The starting design was a nanobody modelled against osmotin, a thaumatin-like protein from Pleosporales, with all three of its CDR loops touching the target.

Target sequence: MFSRGFFGAVALQSLIASALAGQAIINNHCGYDVTVLSTATNAQTTLNAGGTHTEPLSGQASLKIAKDPSLLWAHGITQFEYSVTNTLWYDISLIDCANGQDGSGCPGHDGGIKLEASGGNCKVAHCPANAYCPEQAYWVWNDDKATKSCEDGQAGGDVTMTLCSGGGQKRSVAGRIAY

Starting nanobody sequence: QVQLQESGGGLVQAGGSLTLSCAVSGLTFDFYIIGWFRQAPGKEREFVAAINGALGTTYYTDSVKGRFTISRDNAKNTVFLQMNSLKPEDTAVYYCAARRFSEPDGPEEPESYAYWGQGTQVTVSS

Structure prediction before any mutation:
């Protein structure tokens, strides 16, 4: 859809700010569907297991991720938060799904959650599966090491969250072991 | 450690002006909305104004629109409330507060704010 190769092929359109325009992307690698509500678009969509959600980066947004749409304004959401107006800031927030150090109510946490940006030298947030990870995700308001950015202060590039990001064995719903 | 420090309160005549400041430290300013609330004696705390630290979007209660202006200085992590055309009914303790931009409730809801300052007294005499 976006054509990064066009710059290499000298196929320049009016791309005044488009090289800095990026996408917010959620890859659902979990074995279950989630509902995504974007505060940038005010749209609610189903993101099926194995699916990808893509939307343009706005100046600031939360993509709220719930296993059940009824939880979108309650406790039980993983949040992809970002702000791109001054510097690209992004984080994983589990504040509205965690219970103390227990993240079992947080979509994607059972398989790990990764959040990364494609611009500049960008720090990666990676909460391993079932881990308490306060330097990688917000669990409480003051987990401020969980906020990540790019060294160059870039306001462009893609920011991608992967739910159930892996790096080890997944505990799928089909092969149920109690957590 | 998050801190919010209000300053600039005092006594002013009706029709006068006053500027409140809120110095914020210990948080990533771009992820927060900073709000001003006020509480008169015997009344509940009420929303006055708020500003998004990143976007600069402003919110005002109806009774202060056109008289109060909220602004920010991101280099200093400071929010200002310029209060013009003050009325005796504006007399209250004014509180600065901070909430994450992603809170589901609107910026007028005091329960959505995680951090609160100590307050500064504003008194408008007739």
């Amino acid at each position: 859809m976006f054509s990064r190769g066009f710059f290499g092929a000298v196929a320049l359109q009016s791309l005044i700010a488009s090289a800095l325009a990026g996408q917010a992307i959620i890859n659902n690698h979990c074995g279950y569907d989630v509902t995504v509500l974007s505060t940038a678009t005010n749209a609610q969509t189903t993101l099926n297991a194995g699916g990808t959600h893509t939307e343009p980066l706005s100046g600031q947004a939360s993509l709220k991720i719930a296993k059940d749409p009824s939880l979108l304004w309650a406790h039980g959401i993983t949040q992809f938060e970002y702000s791109v107006t001054n510097t690209l800031w992004y984080d994983i927030s589990l504040i509205d799904c965690a219970n103390g150090q227990d993240g079992s109510g947080c979509p994607g946490h059972d398989g790990g959650i990764k959040l990364e940006a494609s611009g500049g030298n960008c720090k990666v947030a990676h909460c391993p599966a079932n881990a308490y990870c306060p330097e990688q995700a917000y669990w409480v308001w003051n987990d401020d090491k969980a906020t990540k950015s790019c060294e160059d202060g870039q306001a462009g590039g893609d920011v991608t969250m992967t739910l159930c990001s892996g790096g080890g064995q997944k505990r799928s719903v089909a092969g149920r072991i109690a957590y | 450690q998050v801190q919010l420090q209000e300053s600039g309160g005092g006594l002013v005549q009706a029709g006068g002006s006053l500027t409140l400041s809120c110095a914020v430290s210990g948080l990533t300013f771009d992820f927060y909305i900073i709000g001003w609330f006020r509480q008169a004696p015997g009344k509940e705390r009420e929303f006055v104004a708020a500003i998004n630290g990143a976007l600069g979007t402003t919110y005002y209660t109806d009774s202060v629109k056109g008289r109060f202006t909220i602004s920010r200085d991101n280099a200093k992590n400071t929010v200002f409330l310029q209060m013009n055309s003050l009325k005796p009914e504006d007399t209250a303790v004014y509180y600065c507060a901070a909430r994450r931009f992603s809170e589901p409730d609107g910026p007028e809801e005091p329960e959505s704010y995680a951090y609160w300052g100590q307050g500064t007294q504003v008194t408008v005499s007739s």

Every structure and every effect on binding described here was computed, not measured. Residues are numbered sequentially along each chain, not by an antibody scheme.

In the binder's CDR1, Phe31 lay across the target strands bearing Glu81 and Trp89, while CDR2 met target Gln60. In CDR3, Arg100 paired with target Glu81 and Asp91, and later loop residues rested on target Trp73 and Trp141.

## Trial 1: T28S/F31K

Swapping in T28S/F31K was predicted to leave a far weaker binder than the starting design. Binder Thr28 had touched target Trp89, and Phe31 had nestled among target Glu81, Tyr82, Ser83, Trp89, Tyr90 and Thr147. The variant could not be placed reliably. Burying a charged lysine there was probably costly, although the two substitutions were not separated.

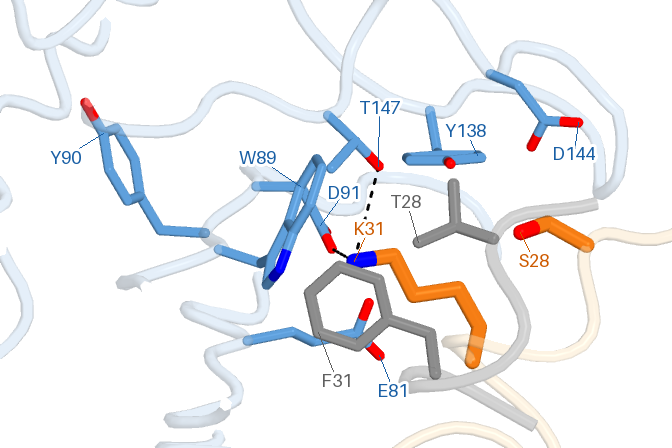
T28S/F31K near target Glu81, Trp89, Tyr90 and Thr147, with old side chains gray, new ones orange and target residues blue. Dashes in these pictures mark polar contacts in a single prediction; some don't hold up in repeat predictions, and the text doesn't count them.

## Trial 2: P104M

The P104M variant was expected to bind about as well as the starting design, which was retained. The pose shifted, but methionine leaned on target Trp73 as the CDR3 proline had. Either nonpolar side chain apparently suited that aromatic surface.

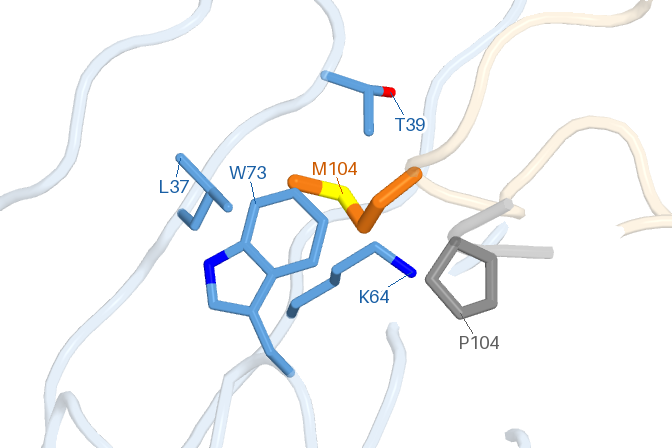
P104M beside target Leu37, Thr39, Lys64 and Trp73.

## Trial 3: I33V/N52I

The I33V/N52I variant was predicted to bind far less tightly than the starting design. Binder Ile33 had made no steady target contact, whereas Asn52 in CDR2 had hydrogen-bonded to target Gln60. No dependable binding arrangement emerged. An isoleucine side chain cannot supply that bond, though shortening residue 33 might also have unsettled CDR1.

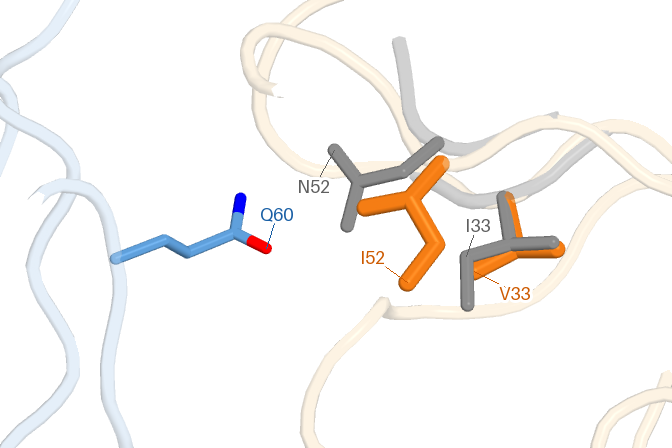
I33V/N52I laid onto the earlier design's pose, with target Gln60.

## Trial 4: S102G

After S102G, the binder showed a large loss in predicted affinity relative to the starting design. Binder Ser102 had lain against target Glu81 and hydrogen-bonded to it, while its backbone bonded to target Lys64. The variant's placement was uncertain. Glycine lacks the hydroxyl and frees the backbone, so it may have both removed an anchor and loosened CDR3.

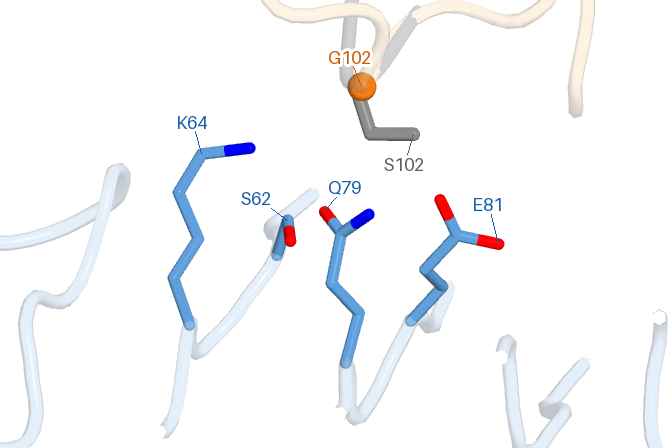
S102G near target Ser62, Lys64, Gln79 and Glu81.

## Trial 5: R100G/S102T

The computed outcome of R100G/S102T was a large loss in binding compared with the starting design. Binder Arg100 had formed salt bridges with target Glu81 and Asp91 and lain against Tyr138 and Trp141, interactions that glycine cannot replace. Threonine kept a hydroxyl at binder position 102 but added a methyl group that might have crowded the site. With no trustworthy pose and both changes made together, their shares remained unknown.

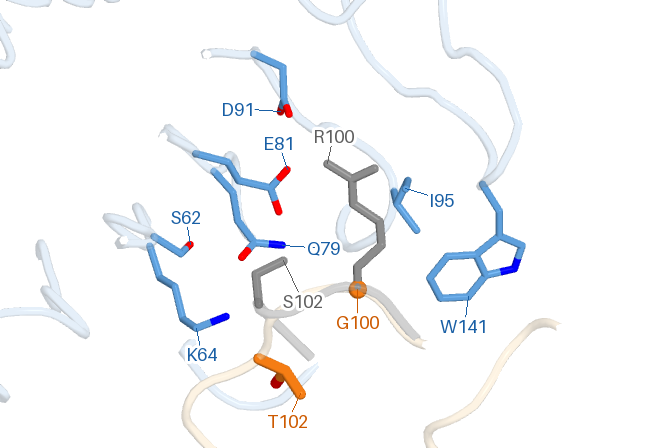
R100G/S102T laid onto the earlier design's pose, near target Lys64, Glu81, Asp91 and Trp141.

## Trial 6: D30E

Introducing D30E gave a stronger predicted binder than the starting design, and this variant became the best design so far. Binder Asp30 had touched and hydrogen-bonded to target Trp89, with its backbone bonded to target Gln60. Glu30 gave up only the hydrogen bond to Trp89, and added a backbone bond to target Ser83 and packing against Thr85. The extra methylene may have let CDR1 settle more comfortably without changing its charge.

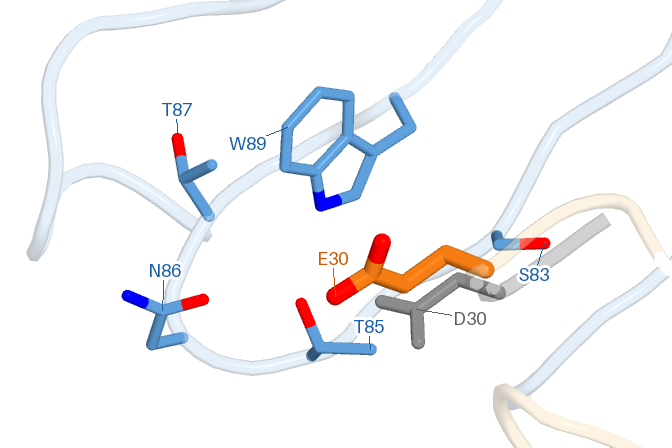
D30E beside target Ser83, Thr85 and Trp89.

## Trial 7: R100T

The R100T variant was expected to bind far less avidly than the best design so far, and no convincing complex was obtained. Threonine is neutral and much shorter than arginine, so the likely cause was the loss of charge pairing with target Glu81 and Asp91, along with the neighboring aromatic packing. Here, replacing binder Arg100 was sufficient by itself.

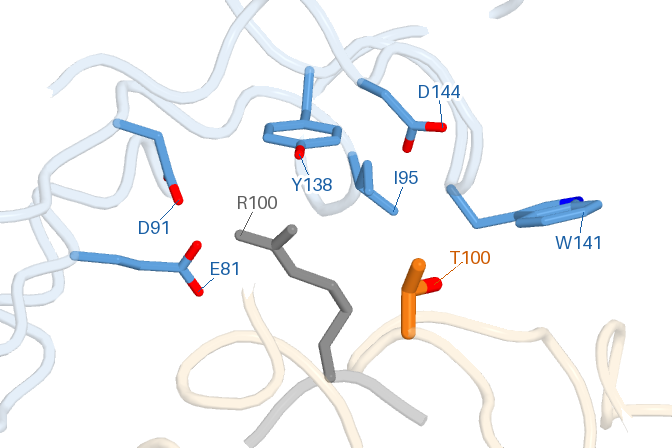
R100T near target Glu81, Asp91, Tyr138 and Trp141.

## Trial 8: L27D/L55T

The L27D/L55T variant was predicted to bind much less tightly than the best design so far. Binder Leu27 had only grazed target Asp144, and Asp27 gained a hydrogen bond to target Tyr138. However, binder Leu55 had covered target Gly59 and Gln60, whereas Thr55 reached only Gln60. Binder Tyr32 also lost a bond to the backbone of target Trp141. Reduced packing, or an added negative charge near Asp144, may have outweighed the new bond.

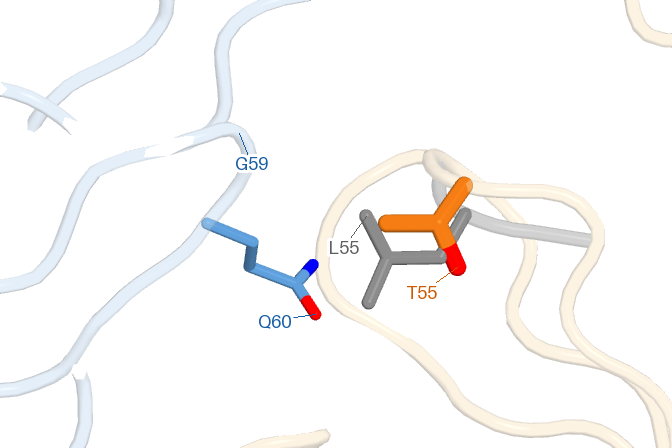
L55T beside target Gly59 and Gln60.

## Trial 9: A54S/S102P

After A54S/S102P, modelled affinity fell far below that of the best design so far. Binder Ala54 had merely brushed target Gln60, Ser83 and Thr85. The variant's pose was unresolved, but proline at binder position 102 was the likelier cause, since it constrains the loop and offers neither a hydroxyl nor a backbone NH for bonding to target Glu81.

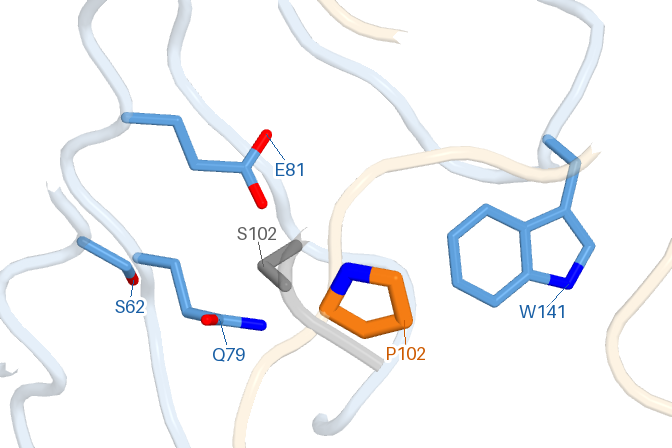
S102P near target Ser62, Gln79, Glu81 and Trp141.

## Trial 10: F31H

The predicted result of F31H was a large loss in binding relative to the best design so far. Binder His31 hydrogen-bonded to target Asp91 and the backbone of Trp89, and lay against Trp89, Tyr90 and Asp91. It nevertheless surrendered phenylalanine's contacts with target Glu81, Tyr82, Ser83 and Thr147. Broad nonpolar coverage of these strands seemed to be worth more than new hydrogen bonds.

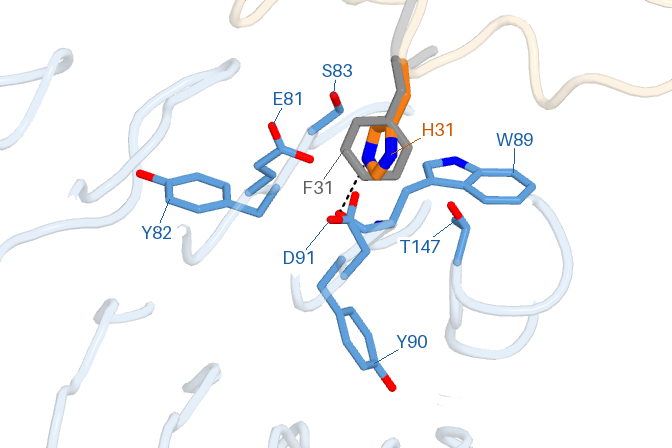
F31H among target Glu81, Tyr82, Ser83, Trp89, Tyr90 and Asp91.

## Trial 11: E30D/E108R

Swapping in E30D/E108R left a weaker predicted binder than the best design so far. Binder position 108 made no lasting target contact with either side chain. Binder Asp30 kept glutamate's partners and even added a hydrogen bond to target Thr85, so the contacts did not explain the decline. The result agreed with the preference for glutamate in trial 6, although E108R may have contributed.

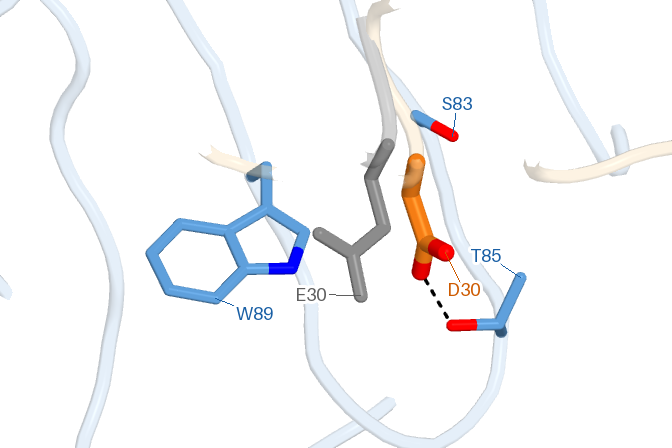
E30D beside target Ser83, Thr85 and Trp89.

## Trial 12: P104R/A114F

The P104R/A114F variant was expected to bind more avidly than the best design so far, and both substitutions were carried forward. Each CDR3 position kept its partner, Arg104 resting on target Trp73 and Phe114 on target Trp141. Arginine and phenylalanine can cover more of a tryptophan ring than proline and alanine, which may explain the gain, but neither could be credited alone.

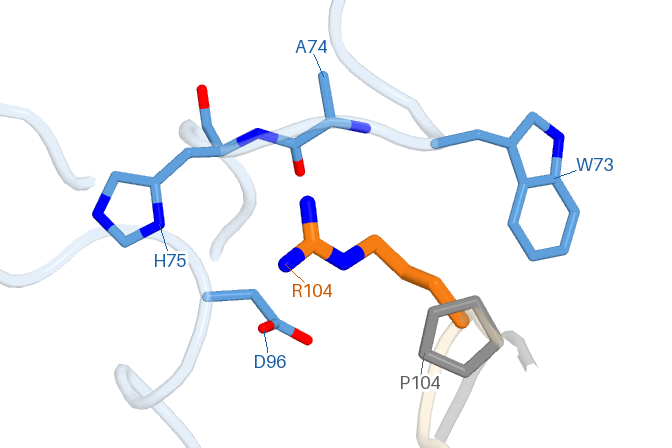
P104R near target Trp73, Ala74, His75 and Asp96.

## Trial 13: F31M/A54G

The F31M/A54G variant was predicted to bind more tightly than the best design so far and replaced it. Binder Met31 kept phenylalanine's contacts except target Thr147, while Gly54 skimmed target Gln60 and Thr85 but no longer Ser83.

Elsewhere, binder Ser102 gained packing against target Glu81, Arg104 against target Asp96, and Tyr115 formed a hydrogen bond to target Asp144. In exchange, binder Tyr32 and Ser102 lost their respective bonds to target Trp141 and Lys64, and Phe101 left target Ser62. Flexible methionine, smaller glycine or both may have allowed the interface to resettle.

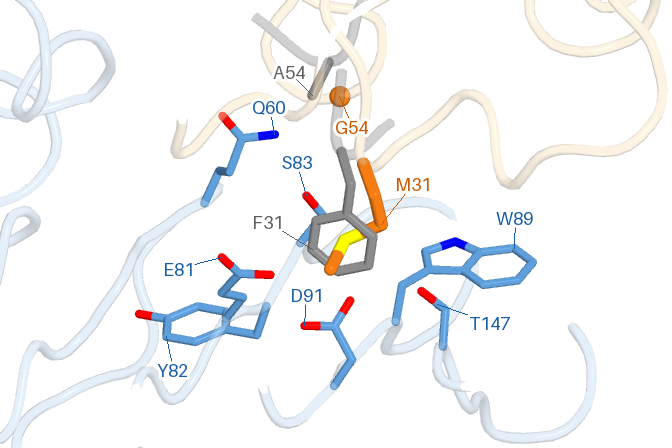
F31M/A54G near target Gln60, Glu81, Tyr82, Ser83 and Trp89.

## Trial 14: F101I/Y115F

After F101I/Y115F, the binder showed a loss in predicted affinity relative to the best design so far. Binder Phe101 had spanned target Gln60, Ala61 and Glu81, but the smaller, branched Ile101 touched only Gln60. Binder Phe115 stayed on target Trp141 but lacked the hydroxyl to bond to Asp144. Binder Ser102 regained its bond to target Lys64, while Met31 lost packing on target Tyr90, and Tyr32 and Arg104 lost bonds to target Asp144 and Ala74, respectively. Either substitution could have caused this wider loosening.

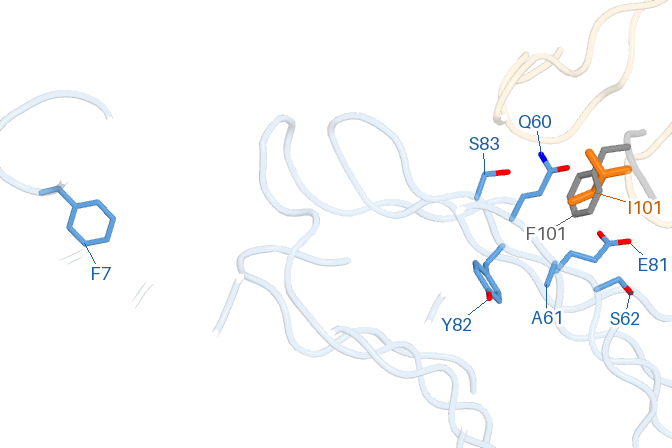
F101I beside target Gln60, Ala61, Ser62 and Glu81.

## Trial 15: Y59F/Y115S

The computed outcome of Y59F/Y115S was essentially no change in binding, so the best design so far was retained. Binder position 59 had no steady target contact before or after. Binder Ser115 still touched target Trp141 but lost the bond to Asp144. Possibly in compensation, binder Val2 and Tyr32 engaged target Trp141, and Ser102 bonded to target Lys64. The bond from position 115 thus seemed dispensable, pointing tentatively to F101I as the cause of the preceding loss.

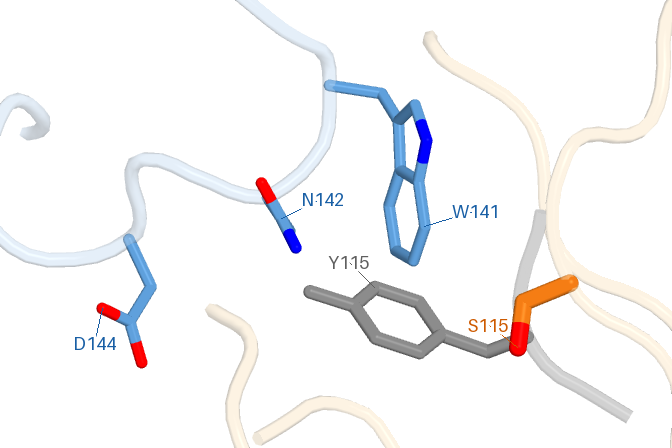
Y115S near target Trp141, Asn142 and Asp144.

## The resulting design

The best design overall came from trial 13. It carried D30E/F31M/A54G/P104R/A114F, had a confidently modelled interface and was predicted to bind far better than the starting design.

Final nanobody sequence: QVQLQESGGGLVQAGGSLTLSCAVSGLTFEMYIIGWFRQAPGKEREFVAAINGGLGTTYYTDSVKGRFTISRDNAKNTVFLQMNSLKPEDTAVYYCAARRFSERDGPEEPESYFYWGQGTQVTVSS

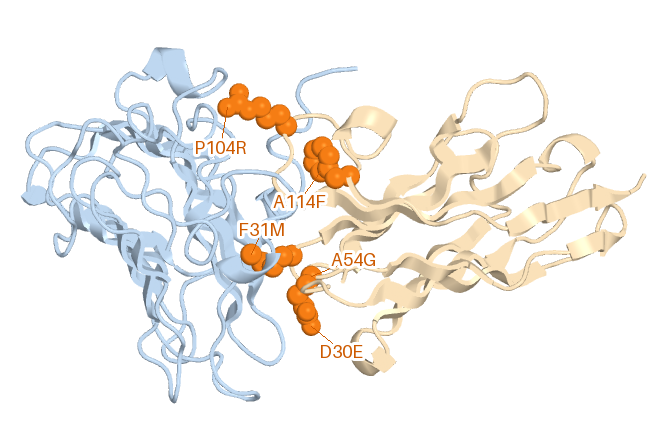
The whole final complex, with the target pale blue, the binder pale orange and side chains that differ from the start as orange spheres.

At the center of the interface, the predictions favored arginine at binder position 100 to meet target Glu81 and Asp91, and serine at 102 to bond to Glu81. Over the target strands around Ser83 and Trp89, they favored glutamate at binder position 30 and a large nonpolar side chain, methionine or phenylalanine, at 31.

Paired substitutions gave less direct support for keeping binder Asn52, Leu55 and Phe101 around target Gln60, with a small residue at 54. They likewise supported binder Arg104 near target Trp73 and Asp96, and Phe114 on target Trp141. The predictions argued against polar or charged residues at binder position 31, against removing Arg100 or Ser102, and against trading broad packing for extra hydrogen bonds.